The target is a NUDIX domain-containing protein from Actinomycetes.

Target sequence: MSVDLGRVRVLCVDSQRRVLFFQWRDPVGGALLWEPPGGGIEPGETPREAAVRELAEETGLTGYRMGETGVAVDCDVWWNGRRHVGTETYFVAWFDSPRPRLDLSGLLAYESEWYVDHRWCDWREPVPGESVQPPDVAGVLARLDASGPWAAGVPPTGGAG

Starting minibinder sequence: MKIKVKKEDYEVNNDDLSDELFEASNELLSELLEALKQGERKSVSGRMPNGRFLVTPATFDEDDEPESMRLTVLNPDGYVKSYTLKRKEKEQ

A model of the two together, with the target as the first chain:
Amino acid sequence: MSVDLGRVRVLCVDSQRRVLFFQWRDPVGGALLWEPPGGGIEPGETPREAAVRELAEETGLTGYRMGETGVAVDCDVWWNGRRHVGTETYFVAWFDSPRPRLDLSGLLAYESEWYVDHRWCDWREPVPGESVQPPDVAGVLARLDASGPWAAGVPPTGGAG
Amino acid sequence: MKIKVKKEDYEVNNDDLSDELFEASNELLSELLEALKQGERKSVSGRMPNGRFLVTPATFDEDDEPESMRLTVLNPDGYVKSYTLKRKEKEQ
């Protein structure tokens, strides 16, 4: 049974269905991990309000629609010598432009030692061959946007013509 | 004690921050500036009839004084817009 970790994550989706990921280097052992922006819920916040705050603090992104409802997503990652096992609440944020520009001044002022990179990734294969949380981004998007094209990352016509 | 925050003392990174929205956010802006003067690096938020407001510190100058703040508004329909308010330099 998974425990609610009290954290939120935001799948930022641009106008071409790319998803924003940050890459972090673990201070213990140097392992690399890709994950969406997010963080802890503060006292008095709803999860959705925390998602908006974390996105503003880490990315500076603006001009988007935050989804109404979040979904619980399993997390089992090692970070800084500790194992984080439980669930985090995921939201989707929709943008009307391709790869909207980030303002990393907030992130770099506080987390620059662990930050490696960020990327607007194809939703079907965000970071091929690399460690990513969550491992099934398409599955999470399908739960957040059931009418969308997210059927487990499989193209509509993968068949042998 | 409140620090009065005047819109004319700031440059805004886009032109659609209305006087009405600025006035609605004024107490949160003042609260953030007071917290920053006490050394607290945190965001402040509030709830208004027309949405949720969030103010965060954005940049600091060479003397570790707050140079800019970001006002973020979560509207009832889910639309989120942010405004960066950079303190105008005083010329002499």
């Amino acid at each position: 049974m998974s425990v609610d970790l009290g954290r939120v994550r935001v799948l930022c989706v641009d106008s071409q269905r790319r998803v924003l990921f940050f890459q972090w280097r673990d201070p213990v052992g140097g392992a690399l991990l890709w994950e969406p922006p997010g963080g802890g819920i503060e006292p008095g916040e709803t999860p959705r309000e925390a998602a908006v705050r974390e996105l503003a603090e880490e990315t500076g992104l603006t001009g988007y629609r935050m989804g109404e409802t979040g979904v619980a997503v399993d997390c089992d990652v090692w970070w800084n010598g500790r194992r984080h096992v439980g669930t985090e609440t995921y939201f989707v944020a929709w943008f009307d432009s391709p790869r909207p520009r980030l303002d990393l001044s907030g992130l770099l002022a506080y987390e620059s030692e662990w930050y490696v990179d960020h990327r607007w990734c194809d939703w079907r294969e965000p970071v091929p061959g690399e460690s990513v949380q969550p491992p099934d981004v398409a599955g999470v998007l399908a739960r957040l946007d059931a009418s969308g094209p997210w059927a487990a990352g499989v193209p509509p016509t993968g068949g042998a013509g | 004690m409140k620090i009065k925050v005047k819109k004319e003392d700031y440059e805004v990174n886009n032109d659609d921050l209305s006087d009405e929205l600025f006035e609605a956010s004024n107490e949160l802006l003042s609260e953030l500036l007071e917290a920053l003067k006490q050394g607290e690096r945190k965001s402040v938020s509030g709830r208004m009839p027309n949405g949720r407001f969030l103010v965060t510190p954005a940049t600091f100058d060479e003397d570790d004084e707050p140079e800019s703040m970001r006002l973020t508004v979560l509207n009832p329909d889910g639309y989120v817009k942010s405004y960066t308010l950079k303190r105008k330099e005083k010329e002499q």

All structures and effects described here come from computation rather than experiment.

The first variant combines K2L and L74F and is expected to leave affinity about the same as in the starting design, its parent. Position 2 lies in a binder loop and makes no lasting contact with the target as lysine or leucine. On the binder's fourth strand, Leu74 rests against Val52 of a target helix, and the larger Phe74 also reaches the neighbouring Arg48 and Glu49. Binder Thr72 meanwhile settles against target Ala56. The broader contact brings no net gain, and the parent is retained.

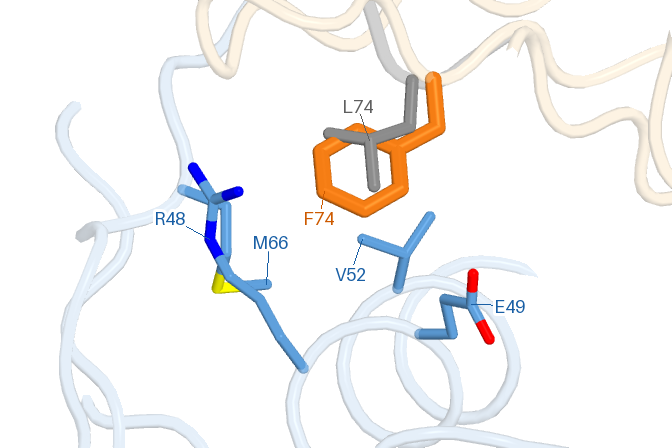
The L74F mutation beside target Arg48, Glu49, Val52 and Met66, with the old side chain in gray, the new one in orange and target residues in blue. Only one of the repeated predictions is pictured each time, with dashes for its possible hydrogen bonds; the text goes by what most predictions agree on, which may be fewer bonds.

Pairing R47Y with V80Y is expected neither to help nor to hurt. Arg47, on the binder's second strand, forms a salt bridge with target Glu49 and a hydrogen bond to the backbone of target Gly44, and tyrosine keeps neither. On the fifth strand, Tyr80 preserves the valine's packing against target Val52 and Tyr64 and its backbone hydrogen bonds with Gly63 and Tyr64, while adding a hydrogen bond to target Arg48. Some packing appears elsewhere, but binder Leu74 leaves target Val52 and binder Gly78 loses its backbone bond to target Met66. Gains and losses may cancel, and neither mutation is kept.

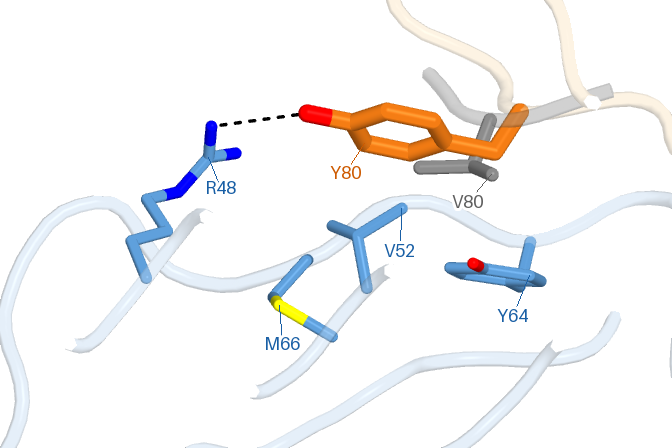
The V80Y mutation with target Arg48, Val52, Tyr64 and Met66.

Together, L54D and S82R are expected to reduce affinity. Leu54, on the binder's third strand, lies against target Arg53, whose long side chain offers a partly nonpolar surface. Aspartate might seem a natural partner for arginine, yet the short Asp54 finds no stable contact. On the fifth strand, Arg82 retains the serine's backbone hydrogen bond to target Thr62, packs against and hydrogen-bonds to target Gly60, and forms a salt bridge with target Asp103. The lost leucine packing may outweigh these additions, although the two mutations are not separated. The parent stands.

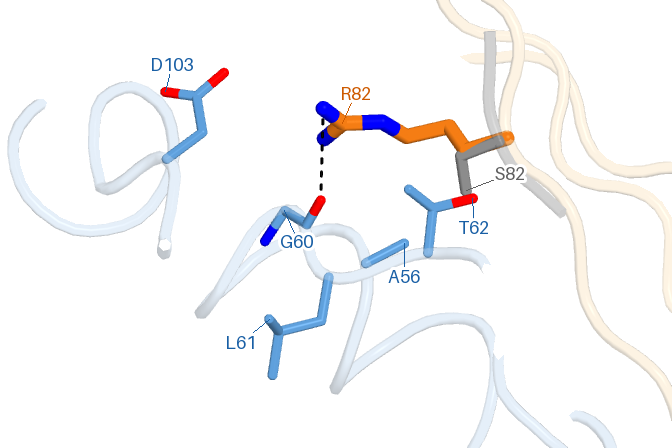
The S82R mutation with target Ala56, Gly60, Leu61, Thr62 and Asp103.

A variant carrying R52E and G78D is expected to hurt considerably. Arg52, on the binder's third strand, packs against target Glu49 and forms a salt bridge with it, whereas Glu52 sets one negative charge beside another. On the fifth strand, Asp78 keeps the glycine's backbone bond to target Met66 and gains a salt bridge with target Arg48, but also approaches the acidic target Glu68. In addition, binder Arg47 loses its bond to target Gly44, and binder Leu74 its contact with target Val52. Repulsion at either site could contribute, and both mutations are discarded.

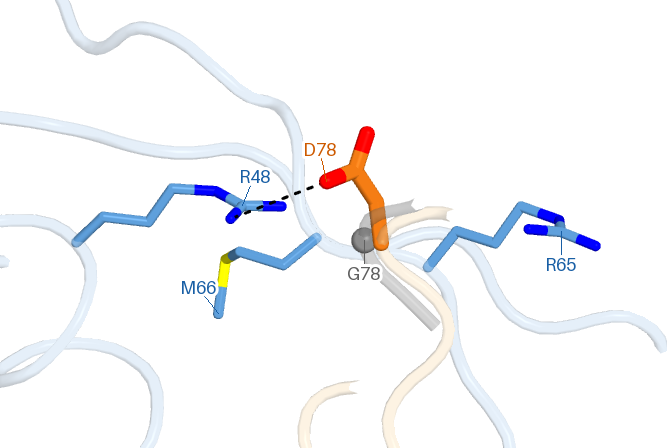
The G78D mutation with target Arg48, Arg65 and Met66.

On its own, T59S is expected to make little difference. Thr59, on the binder's third strand, only grazes target Ser105, and serine, smaller by a methyl group, makes no persistent contact. The hydrogen bond from binder Arg47 to target Gly44 also disappears. Position 59 seems peripheral, and the parent is unchanged.

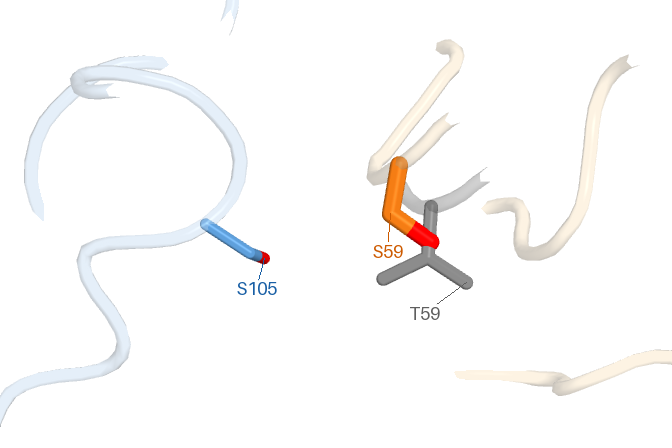
The T59S mutation with target Ser105.

With T56K and R70Y, affinity is expected to fall. On the binder's third strand, Lys56 packs against target Glu57, which the threonine scarcely reaches, but forms no salt bridge. On the fourth strand, Arg70 donates a hydrogen bond to the backbone of target Ala56 and pairs with target Asp103. Tyr70 instead hydrogen-bonds to target Asp103 and Ser105, and binder Arg47 again releases target Gly44. A neutral hydroxyl may be a poor substitute for a positive charge beside the aspartate, though the lysine could share responsibility. Neither is carried forward.

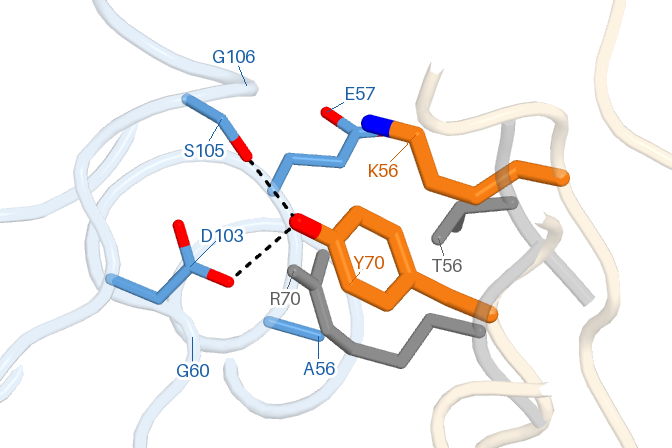
The R70Y and T56K mutations with target Ala56, Glu57, Gly60, Asp103, Ser105 and Gly106.

The combination of K2L and Y79F is expected to enhance affinity. Leu2 again has no lasting contact with the target. On the binder's fifth strand, Phe79 covers target Gly63 and Tyr64 just as the tyrosine does, and binder Thr72 gains contact with target Ala56. Glycine has no side chain, so it leaves an open surface on which a flat ring can lie, and the tyrosine hydroxyl appears dispensable there. Such similar contacts do not fully explain the gain, nor assign it to one mutation. This variant becomes the parent.

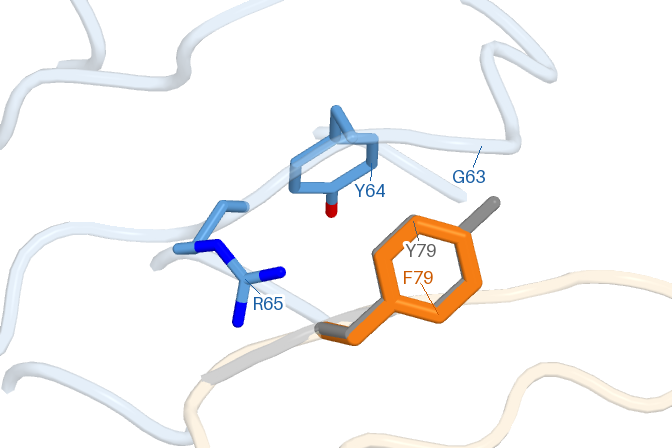
The Y79F mutation with target Gly63, Tyr64 and Arg65.

Adding L74F and Y83F to the new parent is expected to hurt. Phe74 once more extends the leucine's contact with target Val52 to Arg48 and Glu49, while position 83, on the binder's fifth strand, does not engage the target with either ring. Binder Arg70 gains packing against target Gly60, but binder Thr72 loses target Ala56. The contacts leave the cause unclear, although neither variant containing Phe74 improves on its parent despite the wider reach. Both mutations are dropped.

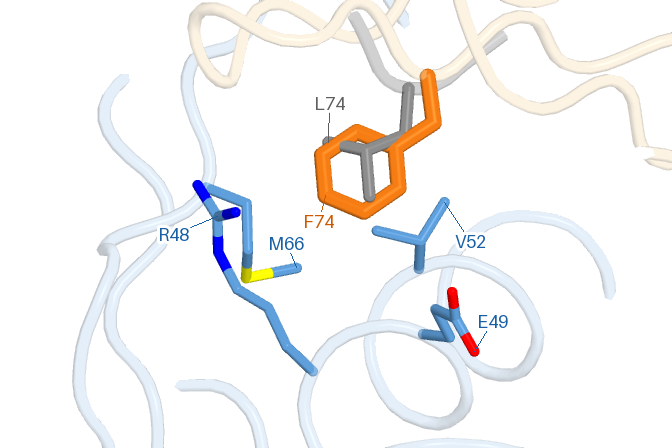
The L74F mutation with target Arg48, Glu49, Val52 and Met66.

Affinity is expected to decline when R70Y accompanies F79K. Tyr70 offers one hydrogen bond to target Asp103 in place of the arginine's salt bridge and its bond to target Ala56. Lys79 abandons the ring's position over target Gly63 and Tyr64 and lies against target Arg65, bringing two positive charges together. Ser43, in a binder loop, also loses its packing against target Arg53. Either mutation could account for the decline, and the parent is retained.

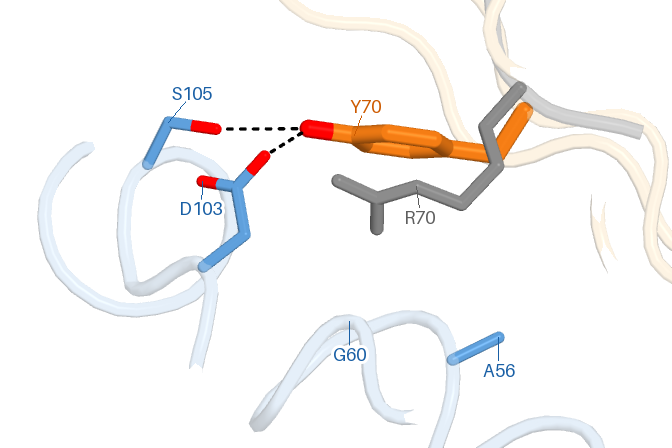
The R70Y mutation with target Ala56, Gly60, Asp103 and Ser105.

The single mutation G78L is expected to reduce affinity sharply. In the parent, Gly78 forms a backbone hydrogen bond with Met66 on the target strand. With leucine, the binder's placement cannot be predicted reliably, so no new contacts can be described. Glycine permits close approach and backbone angles that other residues disfavor, and either property could matter here, consistent with the poor result for the variant containing Asp78. Glycine stays.

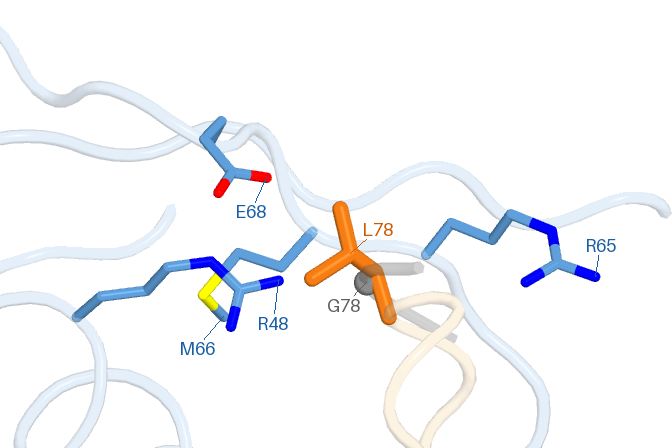
The G78L mutation with target Arg48, Arg65, Met66 and Glu68.

Introducing A58F with R70Y is expected to hurt a great deal. On the binder's third strand, Ala58 is only just within reach of target Gly106, whereas Phe58 packs against both Ser105 and Gly106. Tyr70 now lies against target Ala56 and Glu57 with no bond to Asp103. Binder Thr56 gains contact with target Glu57, but binder Arg47 loses both its polar interactions and Thr72 leaves target Ala56. The two rings may displace the binder enough to break more distant contacts. The variant is set aside, like the others containing Tyr70, although that mutation is never tested alone.

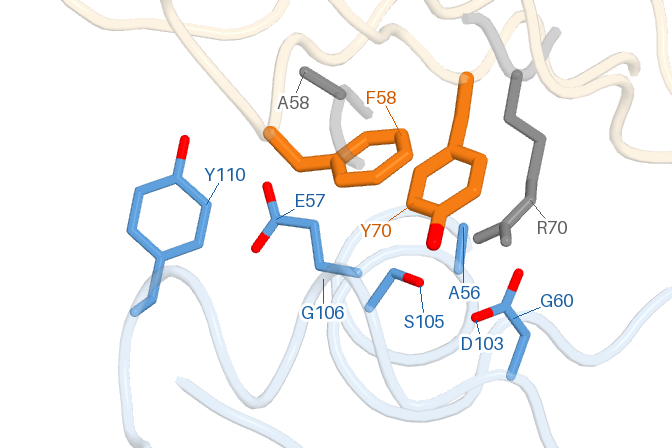
The R70Y and A58F mutations with target Ala56, Glu57, Gly60, Asp103, Ser105, Gly106 and Tyr110.

Applied to the current parent, T59S is expected to reduce affinity. The faint contact with target Ser105 vanishes as before, along with the bond from binder Arg47 to target Gly44, and this time binder Ser43 also loses its packing against target Arg53. These small differences do not clearly explain why a previously neutral mutation is now unfavorable. The parent keeps its threonine.

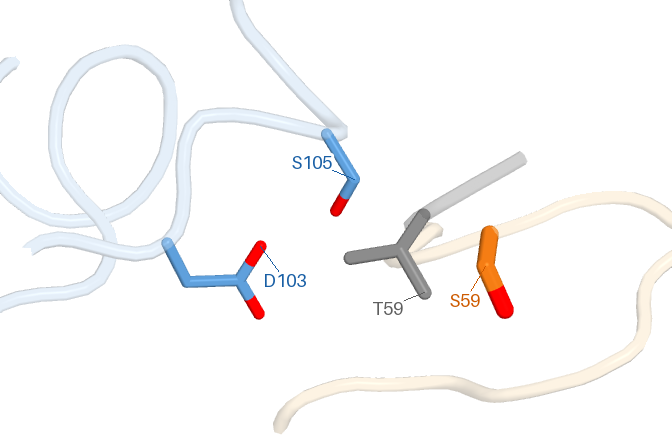
The T59S mutation with target Asp103 and Ser105.

By itself, R52F is expected to help. Although binder Arg52 pairs with target Glu49 in the starting design, it has no stable contact in the current parent. Phe52 packs against that glutamate, whose methylene groups can support a ring. The gain comes despite lost packing between binder Ser43 and target Arg53, and between binder Thr72 and target Ala56. A rigid ring may use this surface more dependably than a flexible arginine, without the repulsion that glutamate brings. This variant becomes the parent.

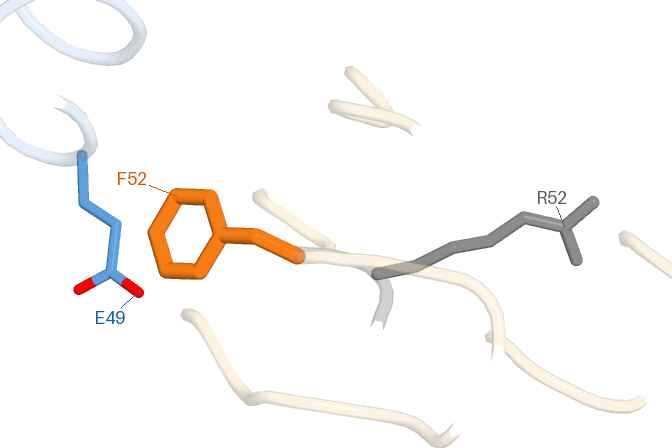
The R52F mutation with target Glu49.

The conservative mutation L74I is expected to lower affinity substantially. Both residues pack against target Val52, and no other contact changes, so the contacts do not explain the loss. Isoleucine branches closer to the backbone than leucine or phenylalanine, which may make it a poorer fit here. Leucine is retained.

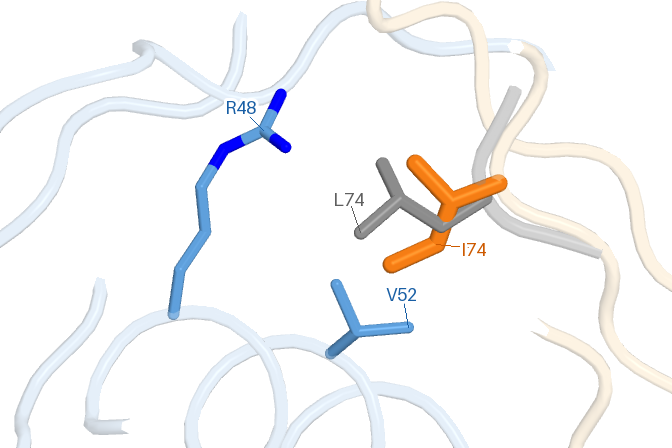
The L74I mutation with target Arg48 and Val52.

Little change in affinity is expected from K81Y. Lys81, on the binder's fifth strand, brushes target Thr62 and Gly63, and Tyr81 packs more fully against Gly63. That glycine is already contacted by binder Phe79, so a second ring may have little to add. The mutation is not adopted.

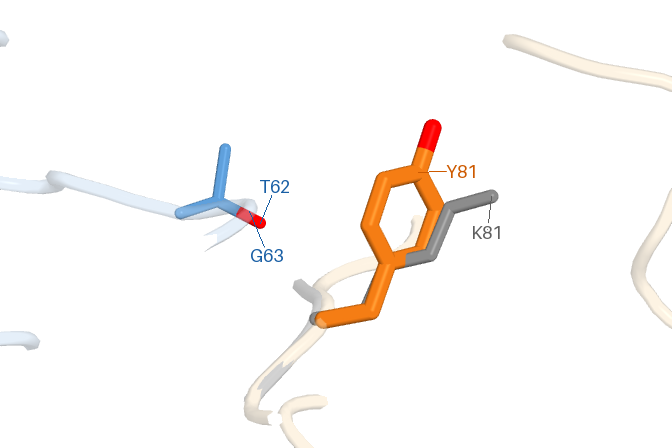
The K81Y mutation with target Thr62 and Gly63.

Combining T59S with T72Y is expected to enhance affinity. Position 59 has no lasting target contact in either parent or variant. On the binder's fourth strand, Thr72 makes only marginal contact with target Val52 and Ala56, while Tyr72 packs against Ala56, and binder Ser82 gains a further hydrogen bond to target Thr62. The small alanine plausibly leaves room on the helix surface for a large ring. Since T59S alone is neutral or unfavorable in earlier parents, the tyrosine is the likelier source of the gain, though it is not tested separately. Both mutations are kept.

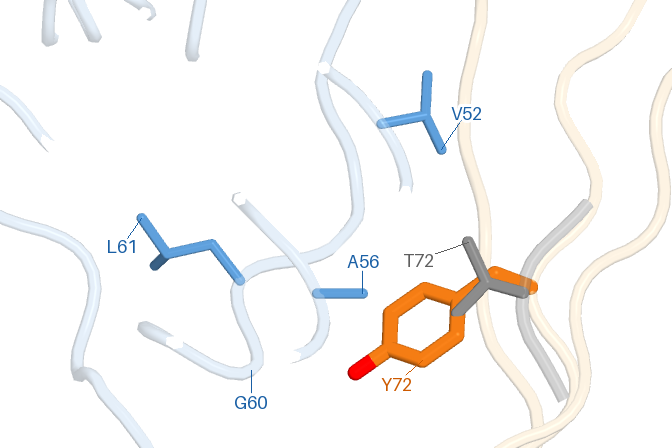
The T72Y mutation with target Val52, Ala56, Gly60 and Leu61.

This variant is the best overall. It carries K2L, R52F, T59S, T72Y and Y79F, has a confidently modelled interface, and is expected to bind much more strongly than the starting design.

Final sequence: MLIKVKKEDYEVNNDDLSDELFEASNELLSELLEALKQGERKSVSGRMPNGFFLVTPASFDEDDEPESMRLYVLNPDGFVKSYTLKRKEKEQ

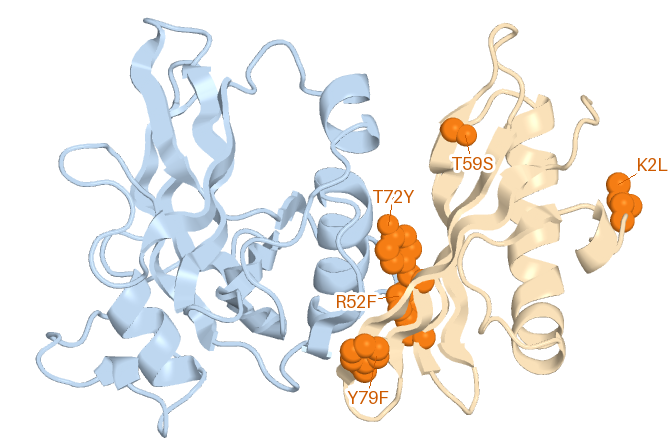
The whole final complex, with the target in pale blue, the binder in pale orange and side chains that differ from the start as orange spheres.

The predictions favor a binder that pairs with the target strand while covering the adjacent helix. Binder Gly78, Val80 and Ser82 supply backbone hydrogen bonds along target Thr62 to Met66, with glycine preferred at 78 and a phenylalanine at 79 lying over target Gly63 and Tyr64. The helix is best met by nonpolar and aromatic side chains: binder Phe52 on target Glu49, Leu54 on Arg53, Tyr72 on Ala56, and Leu74 and Val80 on Val52. Around this packing, binder Arg70 pairs with target Asp103, Ser43 hydrogen-bonds to target Glu57, and Arg47 engages target Glu49 and Gly44, although one variant tolerates its replacement.

Among single mutations, the predictions most strongly disfavor leucine at binder position 78 and isoleucine at 74. Evidence from paired mutations also argues against replacing Arg70 with tyrosine or Leu54 with aspartate, and against placing acids near target Glu49 and Glu68 or a base near target Arg65. Extra bulk at binder positions 58, 74, 80 and 81 adds contacts without a predicted gain in the variants tested, so the preference for aromatic rings appears confined to particular sites.